The binder covers a mostly helical patch on the addiction module toxin RelE from Actinomycetota, where nonpolar side chains lie beside acidic glutamates and a neighbouring strand.

Target sequence: MSRLEAKFTASFGSDLKRMAKRKNRNLVELEKVLELVLENSQKSLNELRQRHRMHTLSGKWAGRKECHVANMGDWLLIWSTDERFAYFERTGTHDELFR

Starting nanobody: EVQLVESGGGVVQPGGSLRLSCAASGFTFGSSYVYWYRQAAGIERELIASISLLGIINYVDSVKGRFTISRDNSENTMYLQMNSLRAEDTGLYYCAKGPRIFDGDTYYYRPDIDVWGQGTLVTVSS

Predicted complex (target, then binder):
């Protein structure tokens, strides 16, 4: 099993700045999820699936993964992967990412 | 091959300043967690500062307010600005990269180090 390296899109950077301004959004929770994605082990992927409701998106997001960053609040992360990289594309509320 | 090379160590008087550099090759600083450690004679290396994947910077209490991490993406180089240096800051300073790993059933992060630099010596002496 092979650990991935992170890449971030410009949209993710903008999303992150917006989420960081919100006092009820703990960026440490986002970092925990990013680390689970990068670890890319059977154990980390099972945790994403079970605790963060990870699933594969369809439609215009076909092939991307989505998960919930924390148990509380409306906070999503969207990414894709290849053999070497995780591409973190968006983060934010459901309305921000899908409306 | 991933390599980290520290520089900028030297002898400085208490209250003085130094800026350490960490030049990276084989990866970019934005793609991994990066750390500064130091080691005084006869003790274990201690974490003193880190930059997360999201750019969140953390310092241990003993250096907070005196040390500042920065980076230059065009040169793939990280810096540690050390101000108000004290005798207890004397030691070998290492930059490092590695993941942040959850340990068991807690939310604590425990970085494991993939790559260490060779170290640069900082001596704070009258």
């Amino acid at each position: 099993m092979s650990r991935l390296e992170a890449k971030f899109t410009a949209s993710f950077g903008s999303d992150l700045k917006r989420m960081a301004k919100r006092k009820n959004r703990n960026l440490v929770e986002l970092e925990k999820v990013l680390e689970l994605v990068l670890e890319n082990s059977q154990k980390s992927l099972n945790e994403l699936r079970q605790r963060h409701r990870m699933h594969t998106l369809s439609g215009k997001w076909a092939g991307r993964k989505e998960c919930h960053v924390a148990n509380m609040g409306d906070w999503l992360l969207i990414w894709s992967t290849d053999e070497r990289f995780a591409y973190f594309e968006r983060t934010g509320t459901h309305d921000e990412l899908f409306r | 091959e991933v390599q980290l090379v520290e520089s900028g160590g030297g002898v400085v008087q208490p209250g003085g300043s130094l800026r350490l550099s960490c030049a990276a090759s084989g990866f970019t600083f934005g793609s991994s967690y990066v750390y500064w450690y130091r080691q005084a004679a006869g003790i274990e290396r201690e974490l003193i500062a880190s930059i997360s994947l999201l750019g969140i910077i953390n310092y241990v209490d003993s250096v907070k307010g005196r040390f500042t991490i920065s980076r230059d993406n065009s040169e793939n180089t990280m810096y540690l600005q050390m101000n108000s240096l004290r005798a207890e800051d004397t030691g070998l300073y290492y930059c490092a990269k590695g993941p942040r790993i959850f340990d068991g059933d807690t939310y604590y992060y425990r970085p494991d180090i993939d790559v260490w630099g060779q170290g640069t010596l900082v001596t704070v002496s009258s």

Nothing here is measured in a lab: the structures are predicted, and a computed score decides each outcome. Numbering is sequential along each chain and follows no antibody scheme.

The nanobody's binding loops are CDR1, CDR2 and CDR3. Initially, CDR2's Ser52 hydrogen-bonds to target Glu31, while binder Leu53, Leu54 and Ile56 supply nonpolar contacts. CDR3's Pro99 and Arg100 meet target Arg3 and Glu35, respectively. Each candidate is made from, and compared with, the best design so far.

## Candidate 1

Problem: What do Ser52→Gly in CDR2 and Pro99→Gln in CDR3 do together?

Solution: They rank far worse. The binder cannot be placed reliably, leaving its former contacts with target Glu31 and Arg3 uncertain. Losing serine's hydroxyl or proline's rigidity could be responsible.

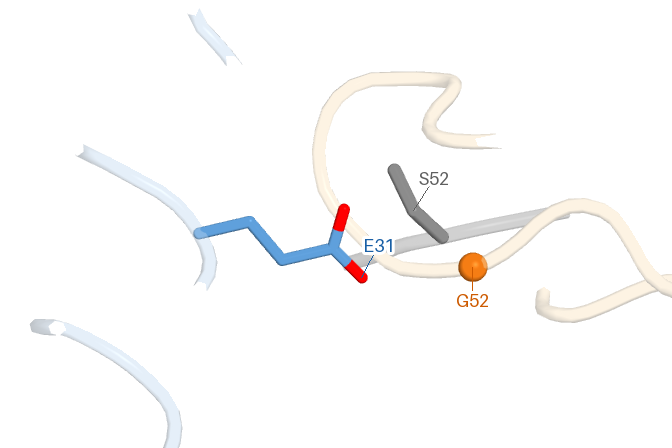
Ser52→Gly beside target Glu31, with the old side chain gray, the new residue orange and the target blue. Only one of the repeated predictions is pictured each time, with dashes for its possible hydrogen bonds; the description keeps to bonds found in a majority of the models.

## Candidate 2

Problem: How does Leu53→Val in CDR2 fare?

Solution: It is predicted to diminish binding sharply. Leucine rests against target Leu38, whereas valine yields no dependable pose. Although also nonpolar, valine may be too short to reach.

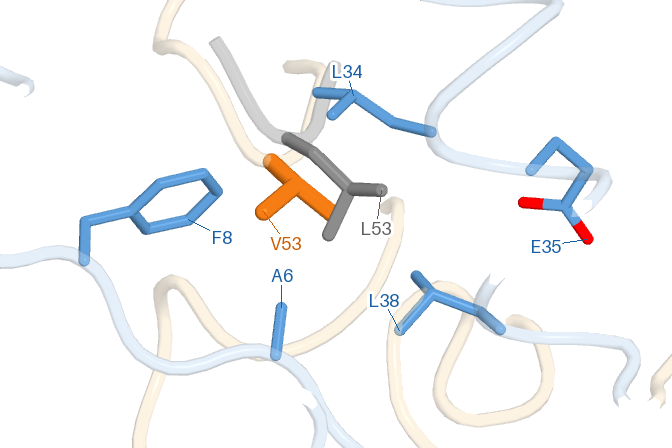
Leu53→Val, overlaid on the earlier pose, near target Phe8, Leu34 and Leu38.

## Candidate 3

Problem: What follows from Leu54→Phe in CDR2 with Tyr109→Leu in CDR3?

Solution: The pair is far inferior by the score, and its placement is uncertain. Binder Leu54 nestles among target Phe8, Leu16, Leu30, Glu31 and Leu34, while binder Tyr109 has no stable contact. Crowding by phenylalanine is plausible, but neither mutation is isolated.

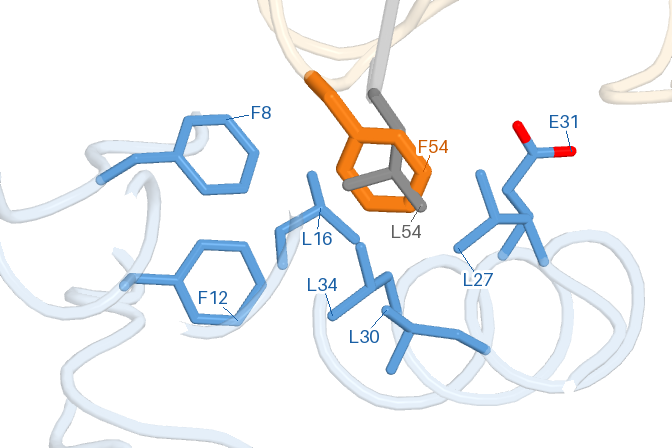
Leu54→Phe among target Phe8, Leu16, Leu30 and Leu34.

## Candidate 4

Problem: How do Ser31→Asp, Leu53→Lys and Pro99→Val, one in each loop, rank?

Solution: They rank much worse, with no trustworthy pose. The original residues brush target Glu5 and Ala6, lean on target Leu38 and meet target Arg3, respectively. An acid near glutamate or a charge against leucine could each be costly.

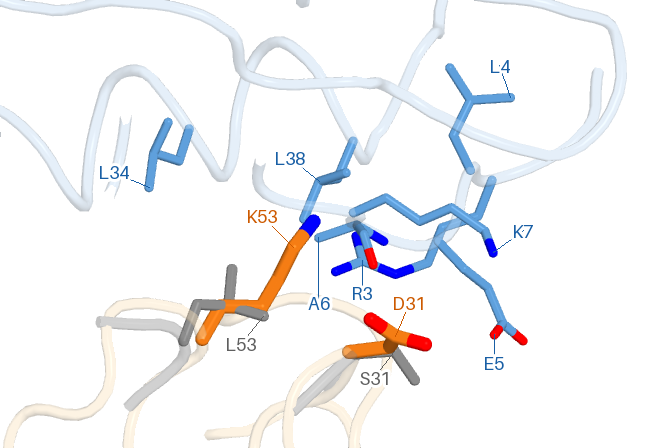
Leu53→Lys and Ser31→Asp, overlaid on the earlier pose, near target Glu5, Ala6 and Leu38.

## Candidate 5

Problem: What does Ser31→Tyr in CDR1 do alone?

Solution: It is predicted to be very damaging. Serine only grazes target Glu5 and Ala6, yet tyrosine leaves the binder's position unresolved. A light contact may leave little room for a ring.

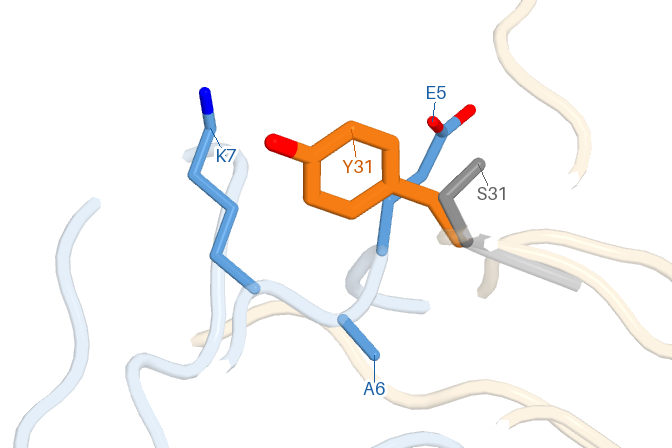
Ser31→Tyr, overlaid on the earlier pose, near target Glu5, Ala6 and Lys7.

## Candidate 6

Problem: How does Leu54→His in CDR2 compare?

Solution: It ranks far worse, so the starting design remains the best so far. No reliable arrangement emerges. Polar histidine probably suits target Phe8, Leu16, Leu30 and Leu34 less well than leucine does.

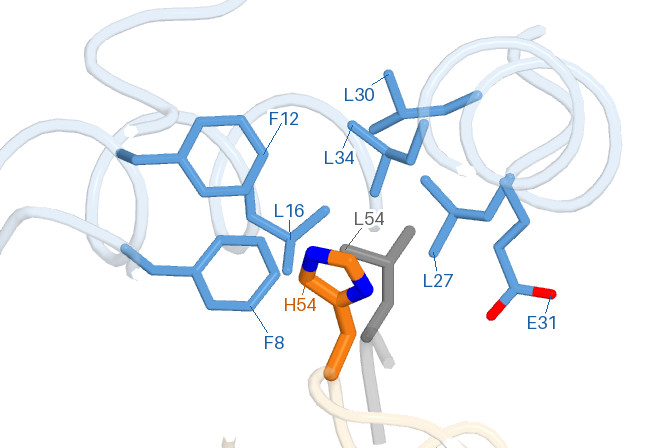
Leu54→His, overlaid on the earlier pose, among target Phe8, Leu16, Leu30 and Leu34.

## Candidate 7

Problem: What is the effect of Tyr107→Asp in CDR3?

Solution: It is predicted to boost binding greatly and is carried forward. Tyrosine has no consistent partner, whereas aspartate hydrogen-bonds to target Asn26 and touches target Val28, despite the like charge of target Glu29 nearby.

Binder Phe102 gains contacts with target Glu31 and Glu35, and binder Thr106 gains a backbone hydrogen bond with target Lys32. Some packing by binder Leu54, Ile56 and Arg100 is lost. The short polar side chain seems to let CDR3 settle along the helix.

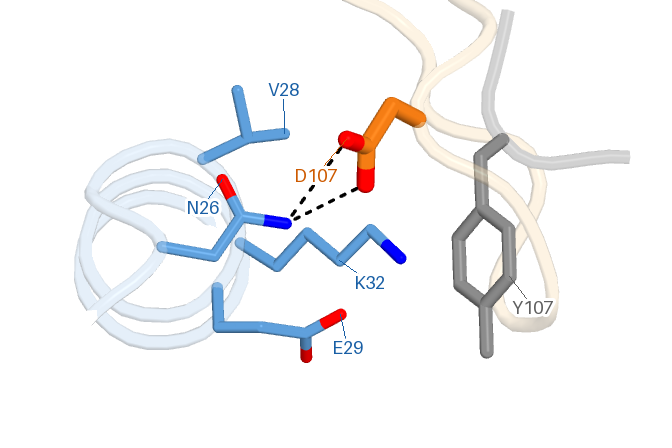
Tyr107→Asp near target Asn26, Val28, Glu29 and Lys32, with the old binder overlaid on the new pose.

## Candidate 8

Problem: What happens with Pro99→Tyr and Phe102→Tyr in CDR3?

Solution: The candidate is far inferior by the score. Binder position 99 still meets target Arg3, but binder position 102 loses its hold on target Val28, Glu31, Lys32 and Glu35. The binder shifts, its Tyr33 and Leu53 gaining contacts while its Thr106 and Asp107 lose theirs. Displacement of CDR3 may explain the drop.

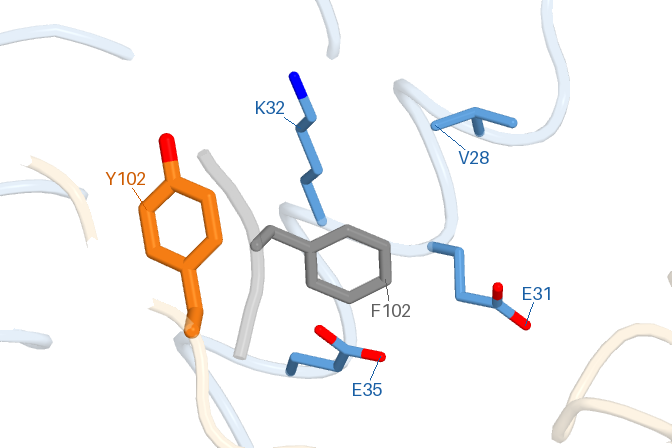
Phe102→Tyr with target Val28, Glu31, Lys32 and Glu35.

## Candidate 9

Problem: What if Ser32→Tyr in CDR1 accompanies Pro99→Tyr and Phe102→Tyr?

Solution: This also ranks much worse. Unlike serine, binder Tyr32 hydrogen-bonds to target Glu5, and binder Tyr99 keeps the contact with target Arg3. However, the pose shifts and binder Tyr102, Thr106 and Asp107 disengage. New bonds elsewhere apparently cannot compensate.

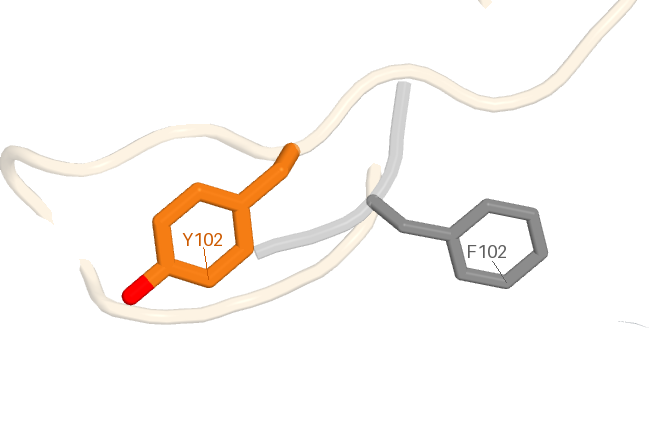
Phe102→Tyr, with the old binder overlaid on the new pose and no target residue near enough to draw.

## Candidate 10

Problem: How do Ser52→Glu in CDR2 and Thr106→Asp in CDR3 fare?

Solution: They are predicted to diminish binding severely. The original residues hydrogen-bond with target Glu31 and Lys32, respectively; the candidate cannot be confidently positioned. Repulsion between the new glutamate and target Glu31 is one possible cause.

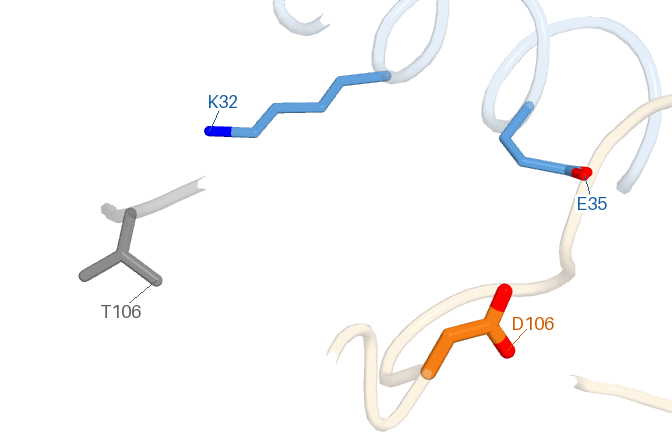
Thr106→Asp, overlaid on the earlier pose, near target Lys32 and Glu35.

## Candidate 11

Problem: What comes of Leu54→Asn and Ile56→Met in CDR2 with Arg100→Asn in CDR3?

Solution: The trio is predicted to be highly damaging, and no credible pose results. It puts at risk binder Leu54's nonpolar packing, binder Ile56's contact with target Leu27, and the salt bridge binder Arg100 now makes with target Glu31. Their shares cannot be separated.

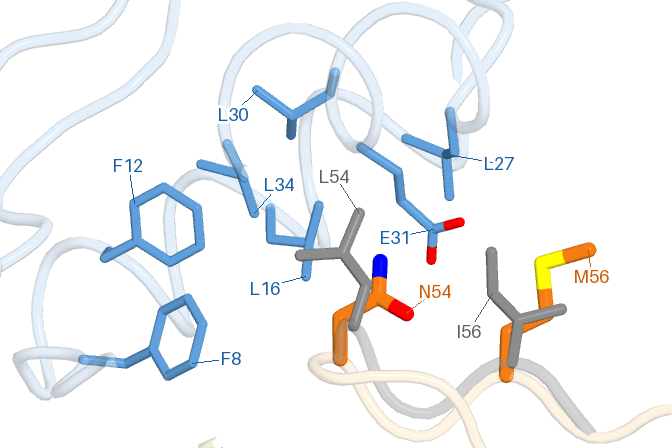
Leu54→Asn and Ile56→Met, overlaid on the earlier pose, near target Leu16, Leu27, Leu30 and Leu34.

## Candidate 12

Problem: Where does Pro99→Tyr with Arg100→Gly, both in CDR3, rank?

Solution: It ranks far worse. Tyrosine maintains contact with target Arg3, but glycine gives up the salt bridge to target Glu31 and merely skims target Glu35. Binder Tyr33 gains hydrogen bonds to both glutamates, so the contacts do not clearly explain the size of the drop.

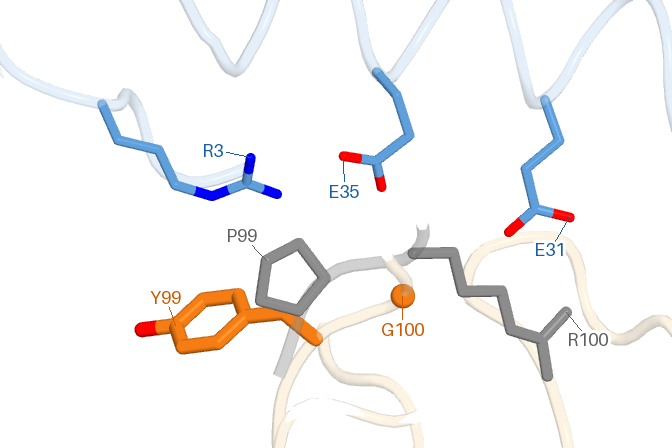
Pro99→Tyr and Arg100→Gly with target Arg3, Glu31 and Glu35.

## Candidate 13

Problem: What do Arg100→Gly, Phe102→Tyr and Thr106→Ser do together in CDR3?

Solution: They are predicted to be advantageous, and all three are kept. The salt bridge to target Glu31 goes, but binder Tyr102 hydrogen-bonds to that glutamate while lying against target Val28 and Lys32. Binder Ser106 preserves the backbone bond with that lysine. Binder Tyr33 gains a hydrogen bond to target Glu35, and binder Leu53 reaches target Phe8. Removing arginine may make room for the new hydroxyl, though this candidate isolates no mutation.

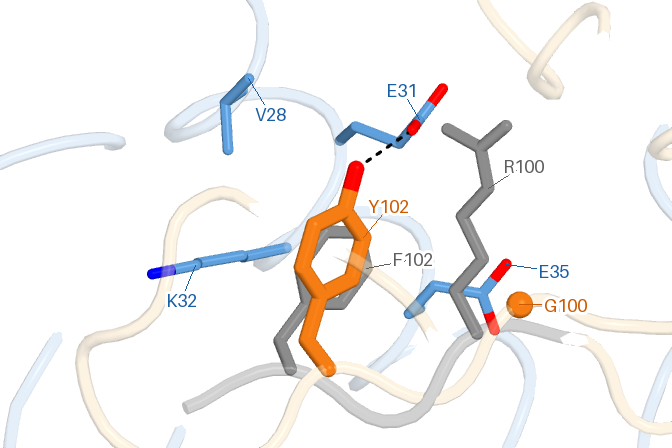
Phe102→Tyr and Arg100→Gly with target Val28, Glu31, Lys32 and Glu35.

## Candidate 14

Problem: How do Pro99→Tyr and Asp112→Lys in CDR3 compare?

Solution: They are superior by the score and join the best design so far. Like proline, tyrosine rests on target Arg3, and binder position 112 has no persistent contact before or after. The contacts leave the gain unexplained. Pro99→Tyr also appears in candidates that rank far worse, so its accompanying residues probably matter.

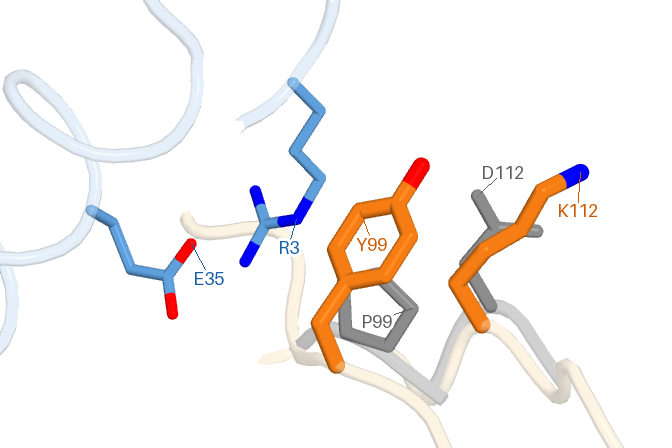
Pro99→Tyr and Asp112→Lys with target Arg3 and Glu35.

## Candidate 15

Problem: What results from Leu54→Tyr in CDR2 and Gly100→His in CDR3?

Solution: They rank much worse, leaving the pose in doubt. Leucine sits among target Phe12, Leu16, Leu30 and Leu34, and glycine just brushes target Glu35. Either ring could crowd its site, and a poor tyrosine fit would agree with the other replacements of binder Leu54.

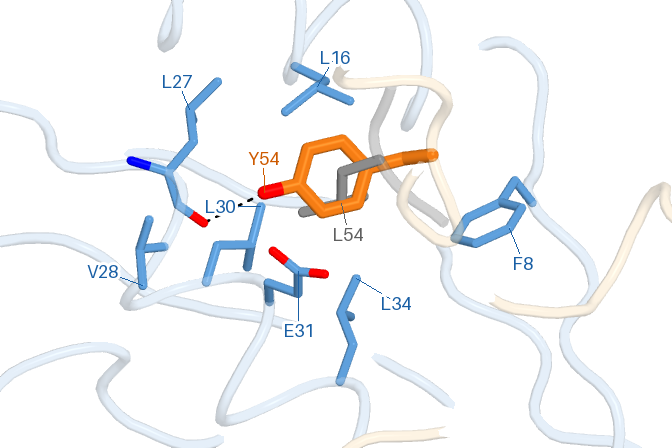
Leu54→Tyr among target Leu16, Leu30, Glu31 and Leu34.

## Candidate 16

Problem: How does Ser52→Lys in CDR2 fare?

Solution: It is predicted to diminish binding greatly. Serine's hydrogen bond to target Glu31 becomes simple packing, despite lysine's complementary charge. Binder Tyr102 loses its bond to that glutamate and its contact with target Val28, and binder Ser31 loses a bond to target Ala6. Lysine appears too long here, even though binder Asp105 gains a salt bridge with target Arg51.

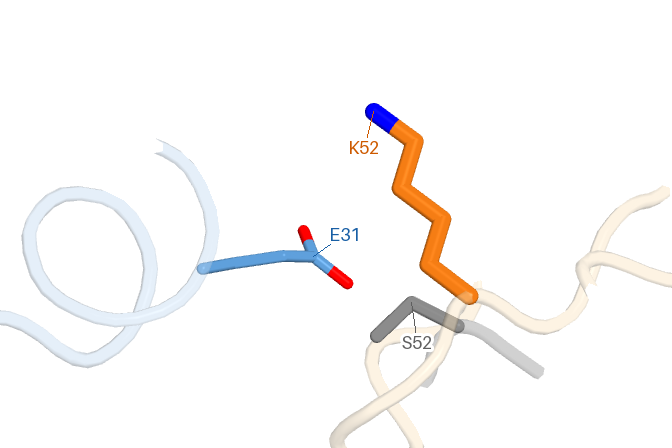
Ser52→Lys beside target Glu31.

## Candidate 17

Problem: What does Tyr102→Phe in CDR3 do?

Solution: It ranks worse, so tyrosine stays. Phenylalanine still lies against target Glu31, Lys32 and Glu35, but lacks the hydrogen bond to target Glu31 and the contact with target Val28. Binder Tyr33 and Asp107 gain hydrogen bonds, while binder Ser31 loses one. This single mutation suggests that the hydroxyl helps in this setting.

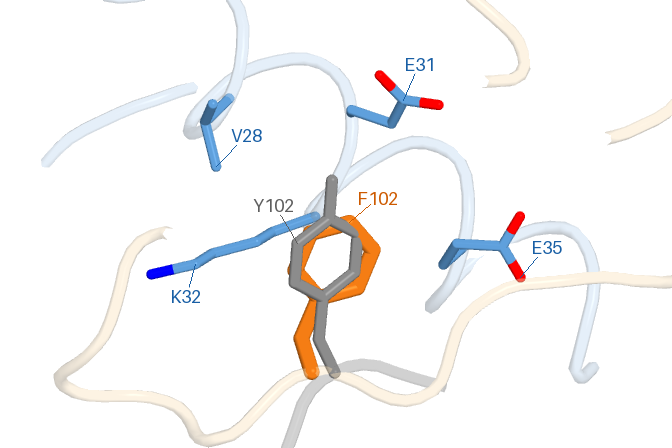
Tyr102→Phe with target Val28, Glu31, Lys32 and Glu35.

## The resulting design

Candidate 14 is the overall best: EVQLVESGGGVVQPGGSLRLSCAASGFTFGSSYVYWYRQAAGIERELIASISLLGIINYVDSVKGRFTISRDNSENTMYLQMNSLRAEDTGLYYCAKGYGIYDGDSDYYRPKIDVWGQGTLVTVSS

It carries Pro99→Tyr, Arg100→Gly, Phe102→Tyr, Thr106→Ser, Tyr107→Asp and Asp112→Lys. It ranks far better than the start, and its interface is predicted with confidence.

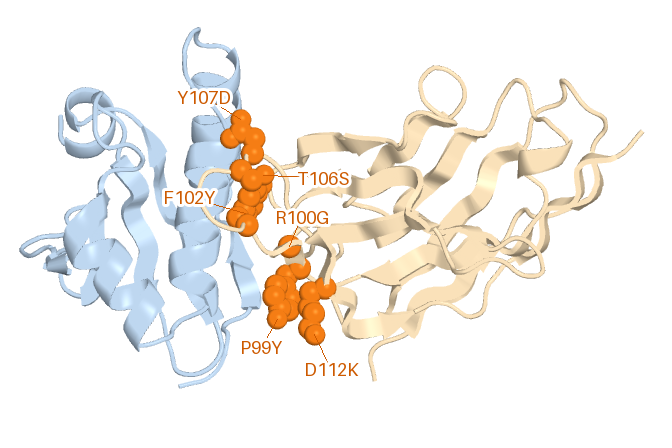
The whole final complex, with the target pale blue, the binder pale orange and side chains that differ from the start as orange spheres.

## What this target wants

In CDR2, the predictions favor aliphatic side chains against the nonpolar patch. Binder Leu53 covers target Ala6, Phe8 and Leu34; binder Leu54 fits among target Phe12, Leu16, Leu30 and Leu34; and binder Ile56 meets target Leu27 and Val28.

At the glutamates, they favor neutral hydrogen-bond donors: binder Ser52 and Tyr102 for target Glu31, and binder Tyr33 for target Glu35. The benefit of binder Tyr102 appears only in designs that also carry Gly100 and Ser106.

Around this centre, they favor a short, polar Asp107 on the binder, which ultimately forms a salt bridge with target Lys32. Binder Ser106 makes a backbone bond with the same lysine, binder Tyr99 rests on target Arg3, and the binder's small Ser31 bonds to the backbone of target Ala6.

The predictions argue against bulk at binder positions 31 and 52, shortening Leu53, replacing Leu54 with a ring or polar group, and combinations that pull CDR3 away from the target's helix.